# Designing a minibinder for a Brevundimonas response regulator

A methionine projects from a helix of the target, an OmpR family DNA-binding response regulator from Brevundimonas. Beside it lies a hydrophobic patch bordered by charged loops. All structures and binding effects described here are predicted by computation, not measured.

Target sequence: MSNRVLIVEDDAMLREAMDLILTQAGYQVLTAATGAGVTALATRFEPHLVLLDVSLPDTSGVEVLRNLRRWNVRVPVVMVTANRTPEIVRDVMASGGNGYLLKPFEPKDLIDRVRRALSPSSPRTGG

Starting binder, 64 residues: ELSLREKILRLGRKRYKDDEEYYDAFRAAVEAVGPDDDEALARLLLRFYFEWRERNGIPFRRRR

This is the structural model for those sequences.
């Protein structure tokens, strides 16, 4: 009954590192190298969270996010990105994204962001 | 078939092919990690990956 995480990242080295980090943290992990077919994967794998690189070889991660929401796949999505331009932030929020992981990051940054995104309704508890 | 370590070393050979000294350092770091210490392995993969991109000014995809 481990939480399931789908990682969408085109660089094989980064993808392997993220897989190892989350698998060691106790998550069940599936990975994809491209944006194509991510909606179908999410429907079949039923992830509790998607980690989605903004820069993919076939499309933008923001476009993948839009497609997920268009097909009523409502899983939390954390975008993985090198920067947070106002335009990217706006597009992610308008498309129903659930947060960001900035590159470069450490293993703890990844784990903490996943834990936060998986918290029930992540309300302003204690804060 | 291929062990995780062998897979990682193949990935590094492709990723870092233009800098023999960098790949040698990567290989040495991977080989120094104990066979069951995936946490340490993941940490070094991230460190080498991000350092490589910074050193080489490799831009992210055109949609950034």
């Amino acid at each position: 009954m481990s939480n399931r995480v789908l990682i969408v990242e085109d660089d094989a080295m980064l993808r392997e590192a993220m897989d190892l980090i989350l698998t060691q943290a106790g998550y069940q992990v599936l990975t994809a190298a491209t944006g194509a077919g991510v909606t179908a994967l999410a429907t079949r794998f039923e992830p509790h969270l998607v980690l989605l690189d903004v820069s993919l070889p076939d499309t933008s991660g923001v476009e993948v996010l839009r497609n997920l929401r268009r097909w009523n796949v409502r899983v939390p999505v954390v975008m993985v990105t090198a920067n947070r331009t106002p335009e990217i932030v706006r597009d992610v929020m308008a498309s129903g994204g659930n947060g960001y992981l900035l590159k470069p990051f450490e293993p703890k940054d990844l784990i903490d962001r996943v834990r936060r995104a998986l918290s029930p309704s992540s309300p302003r508890t204690g804060g | 078939e291929l062990s995780l370590r062998e897979k990682i070393l193949r990935l590094g050979r492709k990723r870092y092919k233009d800098d023999e000294e960098y790949y040698d350092a990567f290989r040495a770091a991977v080989e120094a990690v104990g066979p069951d210490d995936d946490e340490a392995l993941a940490r070094l993969l991230l460190r080498f990956y991000f350092e490589w991109r910074e050193r080489n000014g490799i831009p992210f995809r055109r949609r950034r």

The binder's first and third helices cover that methionine, target Met13, and the patch around target Leu20, Ile21 and Pro107. A loop forms the binder's tail. Every swap below is made in the binder, and residues belong to the binder unless assigned to the target.

## Trial 1: arginine 15 to glutamine, arginine 43 to glutamate, phenylalanine 60 to leucine

Initially, Arg15 forms a salt bridge with target Asp11, Arg43 touches target Pro107, and Phe60 rests against target Ala82 and Lys103. With the three swaps, predicted binding is improved, and this becomes the current lead. Gln15 hydrogen-bonds to target Asp11, Glu43 keeps the proline contact, and Leu60 has no steady partner. These contacts do not explain the gain.

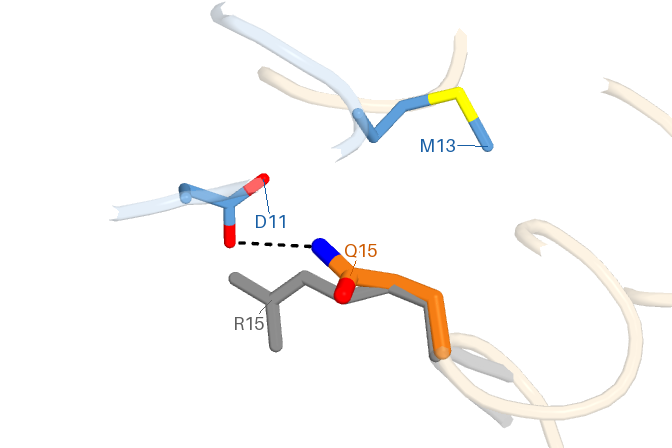
Arginine 15 to glutamine near target Asp11 and Met13, with the old side chain gray, the new orange and target residues blue. The close-ups each come from a single predicted structure, whose polar contacts are dashed; the discussion ignores those that don't recur across predictions.

## Trial 2: aspartate 38 to alanine, alanine 42 to phenylalanine, arginine 61 to aspartate

In the third helix, Asp38 touches target Leu20 and Gln24, and Ala42 touches target Leu20 and Ile21. Arg61, in the tail, has no lasting contact. The modelled interaction gets much weaker. Phe42 reaches further across the patch and Asp61 pairs with target Lys103, but the binder shifts and Lys7 loses its salt bridge to target Glu16. No single swap can be blamed.

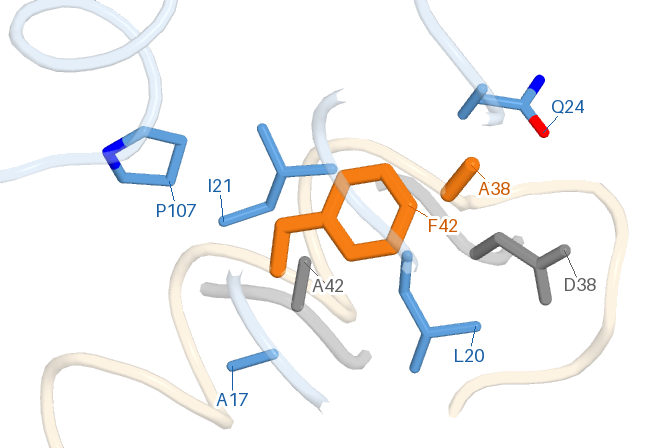
Alanine 42 to phenylalanine and aspartate 38 to alanine, near target Leu20, Ile21 and Gln24.

## Trial 3: leucine 46 to valine

From the third helix, Leu46 spans target Ala17, Ile21, Phe105, Glu106 and Pro107. Predicted binding is essentially unchanged, and the swap is not kept. The shorter valine retains only the proline, but new packing of Leu11 against target Met13 and Phe50 against target Leu14 may compensate.

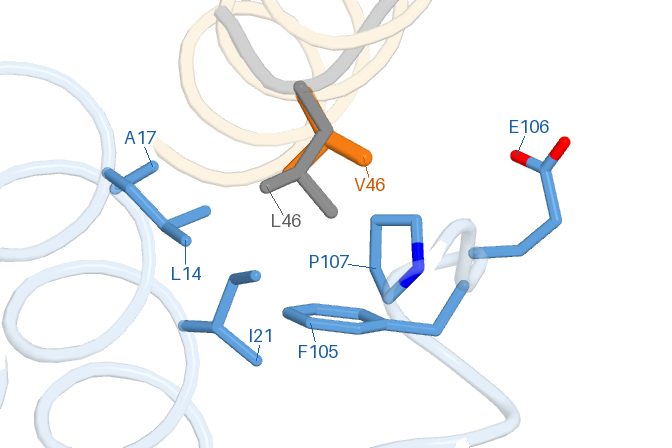
Leucine 46 to valine among target Ile21, Phe105 and Pro107.

## Trial 4: alanine 42 to phenylalanine

Ala42 offers only a methyl group to target Leu20 and Ile21. The calculation favors this swap, which joins the current lead. The ring also reaches target Gln24 and Pro107, and the added burial probably outweighs the polar links to target Glu16 and Asp11 lost as the binder shifts. Trial 2's decline therefore involved its other swaps.

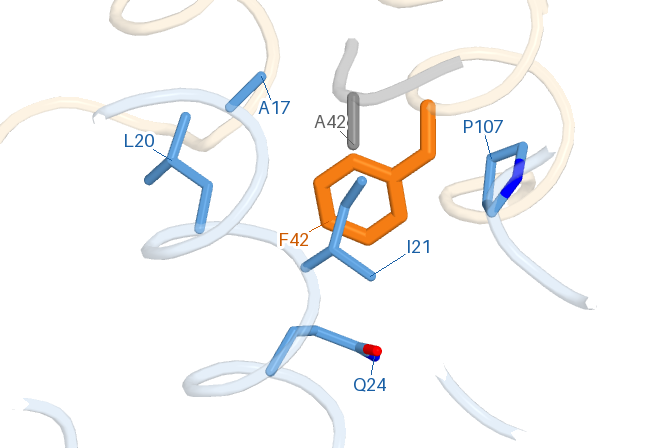
Alanine 42 to phenylalanine beside target Leu20, Ile21, Gln24 and Pro107.

## Trial 5: glycine 12 to leucine

Gly12, in the first helix, just grazes target Met13. Predicted binding is sharply reduced. Leucine presses against the methionine, but Leu45 loses its own contact there and Leu4 leaves target Leu20. The added bulk may wedge the helices out of position.

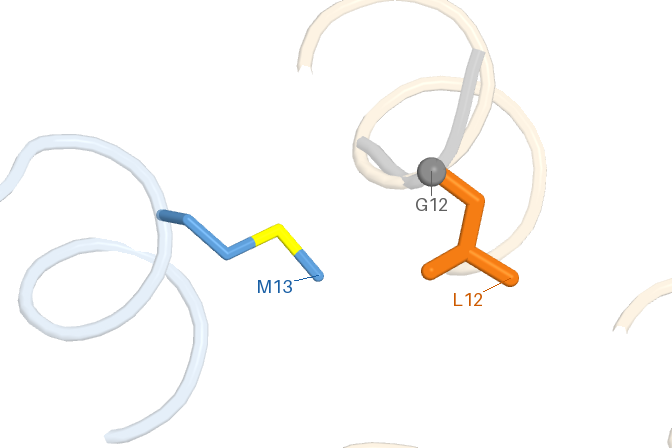
Glycine 12 to leucine beside target Met13.

## Trial 6: glycine 12 to isoleucine, leucine 46 to alanine, arginine 61 to phenylalanine

Gly12 lies near target Met13, Leu46 bridges target Ile21 and residues 105 to 107, and Arg61 now touches target Ala82 and Asn83. The combination is strongly disfavored by the calculation. Ile12 meets the methionine, Ala46 keeps only target Pro107, and Phe61 only target Ala82. Crowding at position 12 and a cavity at 46 are both plausible causes.

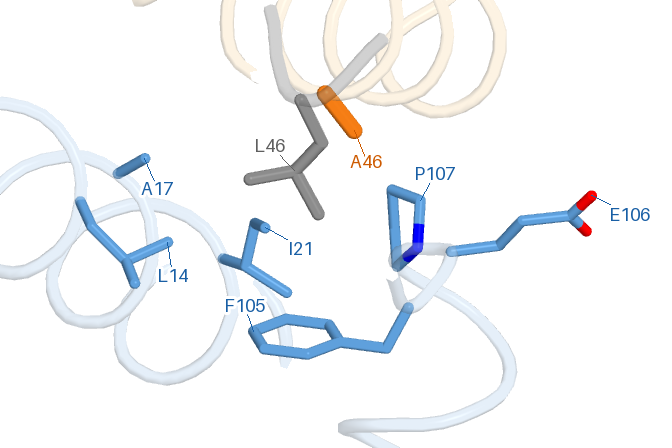
Leucine 46 to alanine among target Ile21, Phe105 and Pro107.

## Trial 7: phenylalanine 42 to leucine, arginine 61 to aspartate, arginine 63 to serine

Phe42 covers the hydrophobic patch, Arg61 touches target Ala82 and Asn83, and Arg63 has no regular partner. The modelled interaction stays about as strong, so the current lead stands. Leu42 keeps all four of the ring's partners, Asp61 bonds to target Thr81, Ala82 and Lys103, and Ser63 stays free. The swaps may be neutral or may offset one another.

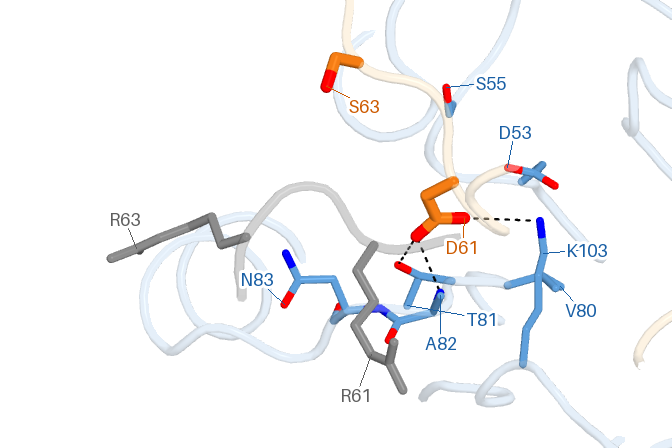
Arginine 61 to aspartate and arginine 63 to serine near target Thr81 and Lys103, with the old binder overlaid on the new pose.

## Trial 8: glycine 12 to arginine, arginine 61 to tyrosine, arginine 62 to serine

Gly12 skims target Met13, Arg61 lies against target Ala82 and Asn83, and Arg62 hydrogen-bonds to target Ser55. Predicted binding is greatly reduced. The variant cannot be placed reliably, so its contacts are unknown, although crowding at position 12 would agree with trial 5.

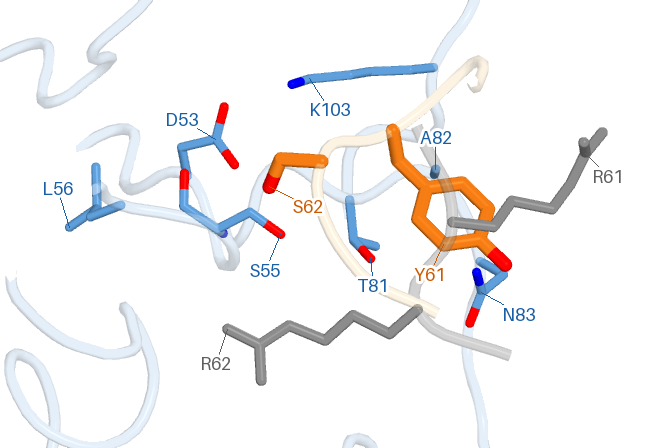
Arginine 61 to tyrosine and arginine 62 to serine near target Ser55, Ala82 and Asn83, with the variant overlaid on the earlier pose.

## Trial 9: leucine 4 to valine, glutamine 15 to glutamate, arginine 61 to leucine

Leu4 touches target Leu20, Gln15 target Met13, and Arg61 target Ala82 and Asn83. A much weaker modelled interaction results, with no dependable arrangement of the complex. One possibility is that Glu15 brings negative charge too near target Asp11.

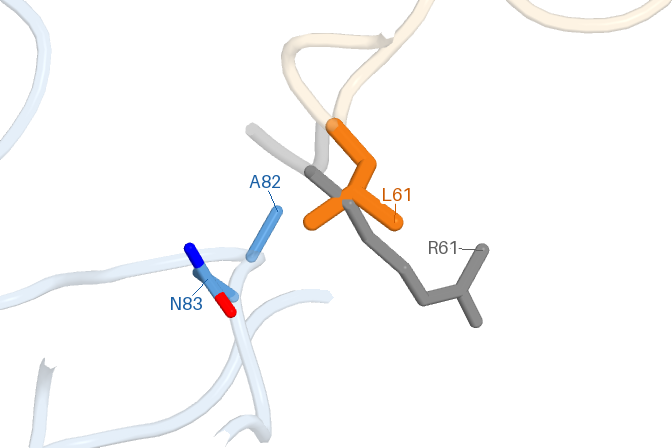
Arginine 61 to leucine beside target Ala82 and Asn83.

## Trial 10: glutamate 43 to glutamine, arginine 61 to lysine, arginine 63 to valine

Glu43 rests on target Pro107 and Arg61 on target Ala82 and Asn83, while Arg63 is unengaged. The calculation shows no clear preference, and the swaps are dropped. Gln43 keeps the proline, Lys61 pairs with target Asp10, and Val63 touches target Val54. The tail seems able to trade one set of contacts for another.

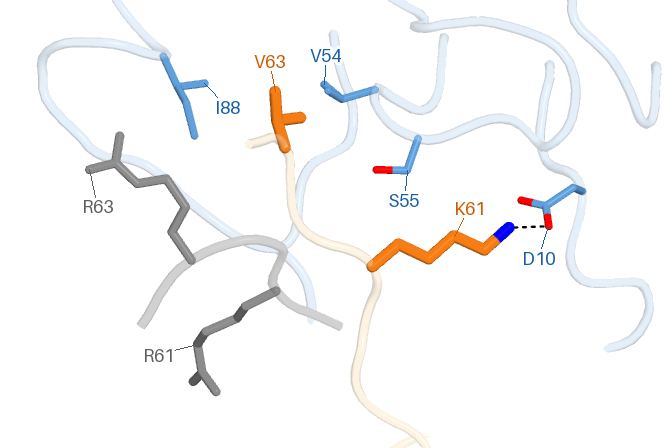
Arginine 61 to lysine and arginine 63 to valine near target Asp10, Val54 and Ser55, with the old binder overlaid on the new pose.

## Trial 11: phenylalanine 42 to isoleucine

Phe42 contacts target Leu20, Ile21, Gln24 and Pro107. This single swap greatly reduces predicted binding. Isoleucine misses target Leu20, which leucine reached in trial 7. Shape is the likely reason: isoleucine is just as hydrophobic, but it branches close to the backbone.

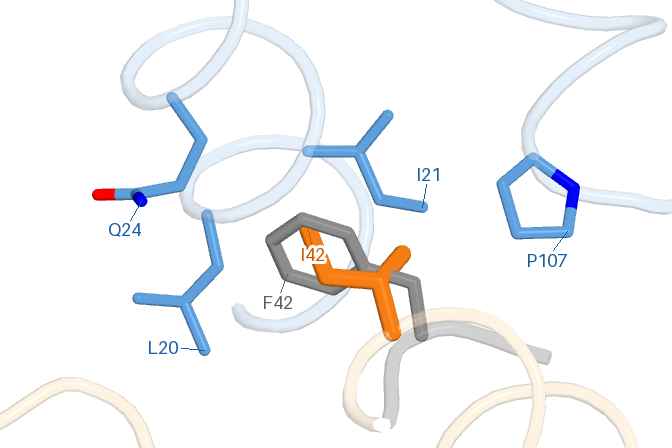
Phenylalanine 42 to isoleucine beside target Leu20, Ile21, Gln24 and Pro107.

## Trial 12: phenylalanine 42 to tyrosine, leucine 45 to glycine, phenylalanine 50 to alanine

Along the third helix, Phe42 covers the patch, Leu45 touches target Met13 and Ala17, and Phe50 lies on target Lys103, Pro104 and Phe105. The calculation strongly disfavors the variant and leaves its placement uncertain. Removing two large side chains probably hollows the interface, and glycine may also loosen the helix.

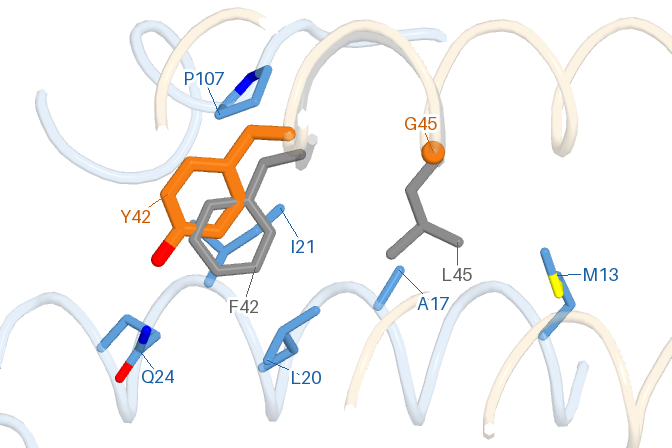
Phenylalanine 42 to tyrosine and leucine 45 to glycine, near target Met13, Ala17 and Leu20.

## Trial 13: glycine 12 to phenylalanine, tyrosine 16 to tryptophan, phenylalanine 50 to leucine

Gly12 and Tyr16 lightly brush target Met13, while Phe50 covers target residues 103 to 105. The modelled interaction gets far weaker. Trp16 meets the methionine, but Phe12 hardly does, and Leu50 keeps only target Pro104. Lost packing may contribute, as may bulk at position 12 disturbing the binder's own fold.

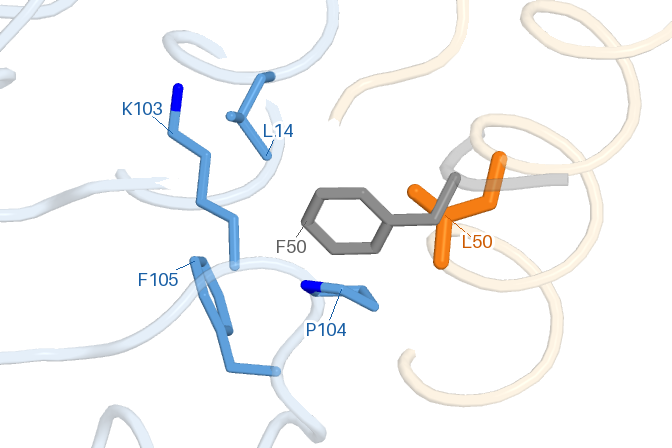
Phenylalanine 50 to leucine beside target Lys103, Pro104 and Phe105.

## Trial 14: lysine 14 to arginine, arginine 53 to lysine, arginine 61 to aspartate

Lys14, in the first helix, has no steady partner. Arg53, in the third, pairs with target Asp11, and Arg61 touches target Ala82 and Asn83. Predicted binding is improved, and all three swaps enter the current lead.

Arg14 forms a salt bridge with target Glu16, and Lys53 preserves the one with target Asp11. Asp61 pairs with target Lys103 and hydrogen-bonds to target Thr81 and the backbone of target Ala82, despite the like charge of target Asp53 nearby. Those same Asp61 contacts brought no net gain in trial 7, so Arg14 may matter, but no swap is isolated.

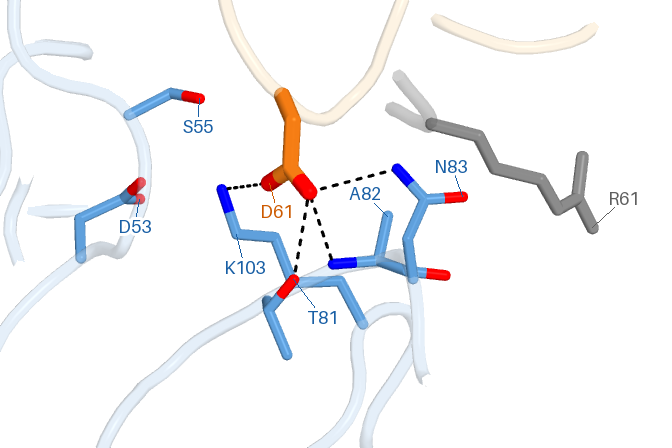
Arginine 61 to aspartate near target Asp53, Thr81 and Lys103, with the old binder overlaid on the new pose.

## Trial 15: aspartate 38 to serine, phenylalanine 42 to tyrosine, leucine 60 to lysine

Asp38 now hydrogen-bonds to target Gln24, Phe42 fills the patch, and Leu60 has settled against target Ala82 and Lys103. Predicted binding falls steeply, and no trustworthy pose emerges. Lys60 might repel target Lys103. Replacing Asp38 is also suspect, since that accompanied the large loss in trial 2.

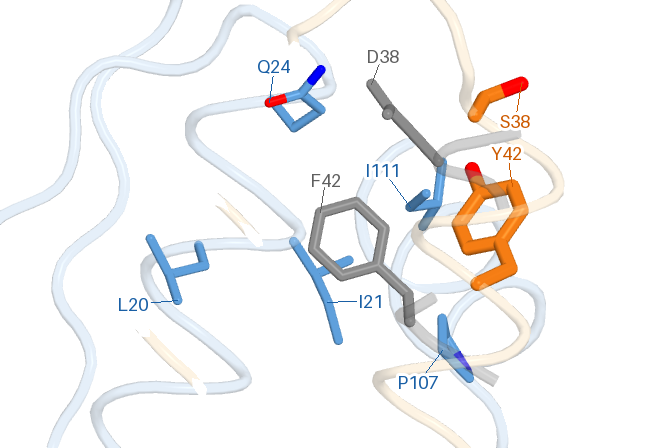
Phenylalanine 42 to tyrosine and aspartate 38 to serine, near target Leu20, Ile21 and Gln24.

## Trial 16: arginine 14 to tyrosine, glutamine 15 to tyrosine, leucine 60 to glutamate

Arg14 pairs with target Glu16, Gln15 touches target Met13, and Leu60 lies on target Ala82 and Lys103. These swaps are disfavored by the calculation. Tyr15 adds a hydrogen bond to target Asp11, but Tyr14 and Glu60 find no lasting partners, and Asp61 leaves target Thr81. The missing salt bridge and looser tail could each contribute.

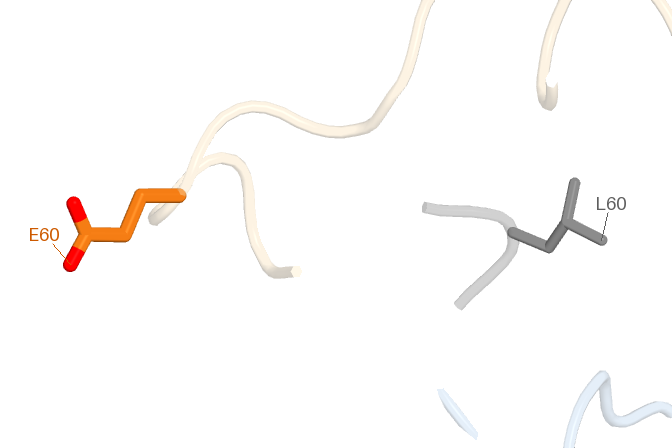
Leucine 60 to glutamate, with the old binder overlaid on the new pose and no target residue near enough to draw.

## Trial 17: arginine 14 to proline, phenylalanine 42 to tyrosine, leucine 60 to aspartate

Arg14 holds target Glu16, Phe42 the patch, and Leu60 target Ala82 and Lys103. The modelled interaction gets weaker. Tyr42 keeps the ring's four partners, while Pro14 loses the salt bridge and may distort its helix. Asp60 pairs with target Lys103 but approaches target Asp53, possibly adding repulsion.

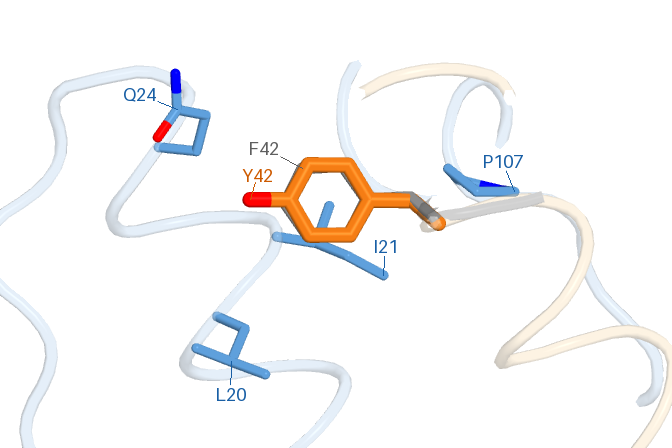
Phenylalanine 42 to tyrosine beside target Leu20, Ile21, Gln24 and Pro107.

## Trial 18: lysine 53 to tyrosine

The binder's Lys53 forms a salt bridge with target Asp11. With tyrosine there, predicted binding is reduced. The new side chain touches and hydrogen-bonds to the aspartate, while the tail loses some contacts. Since both arginine and lysine form the bridge, positive charge probably suits this position better.

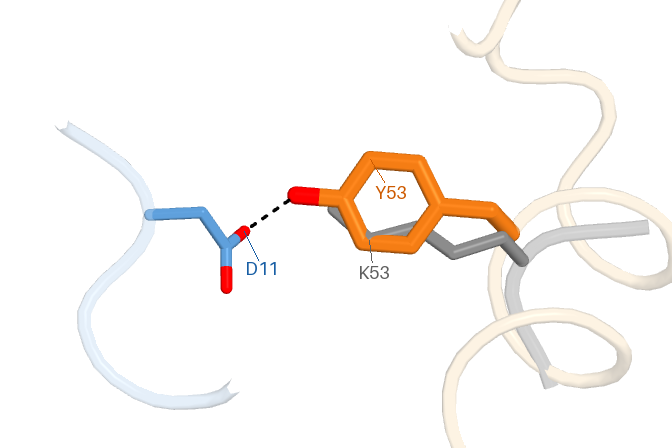
Lysine 53 to tyrosine beside target Asp11.

## Trial 19: leucine 46 to aspartate

Leu46 sits among target Ile21, Phe105, Glu106 and Pro107. The swap is heavily disfavored by the calculation. Aspartate touches only the proline, but so did the tolerated valine in trial 3. The likelier cost is burying a negative charge in hydrophobic surroundings near target Glu106.

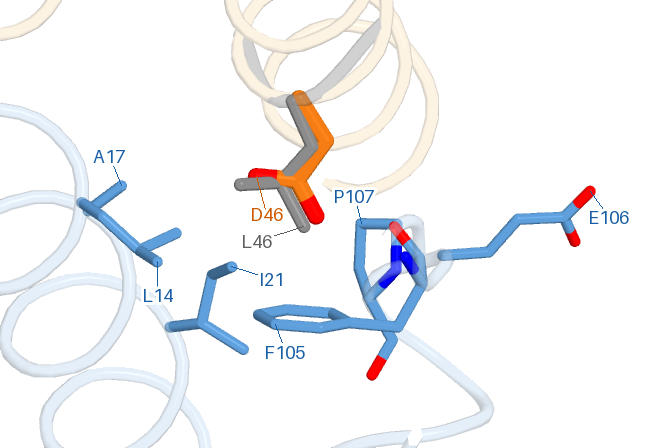
Leucine 46 to aspartate among target Ile21, Phe105, Glu106 and Pro107.

## The final design and what the target wants

The best design is that of trial 14, which also carries the swaps of trials 1 and 4. It differs from the start at Arg14, Gln15, Phe42, Glu43, Lys53, Leu60 and Asp61, and its predicted binding is greatly improved.

Final sequence: ELSLREKILRLGRRQYKDDEEYYDAFRAAVEAVGPDDDEALFELLLRFYFEWKERNGIPLDRRR

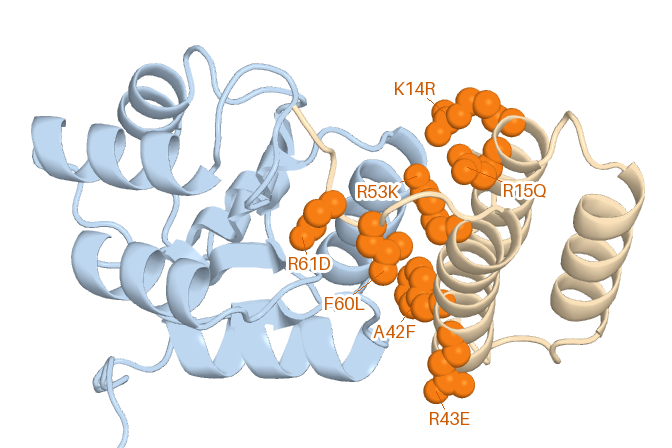
The final complex, with the target pale blue, the binder pale orange and the side chains that differ from the start as orange spheres.

The predictions favor a hydrophobic face on the binder's third helix. Phenylalanine at 42, covering target Leu20, Ile21, Gln24 and Pro107, is the one gain shown by a lone swap. Position 46 suits a nonpolar side chain such as leucine. Leu45 and Tyr49 cover target Met13, and Phe50 covers target residues 103 to 105, though none of these three is tested alone.

Around this core, the predictions favor complementary charges: a positive side chain at 53 for target Asp11 and, on evidence from combined swaps, arginine at 14 for target Glu16 and aspartate at 61 for target Lys103, with Leu60 alongside and Asp38 retained. They disfavor bulk in place of Gly12, isoleucine at 42, aspartate at 46 and tyrosine at 53. Less certainly, they also disfavor smaller side chains at 45 and 50 and a charge at 60.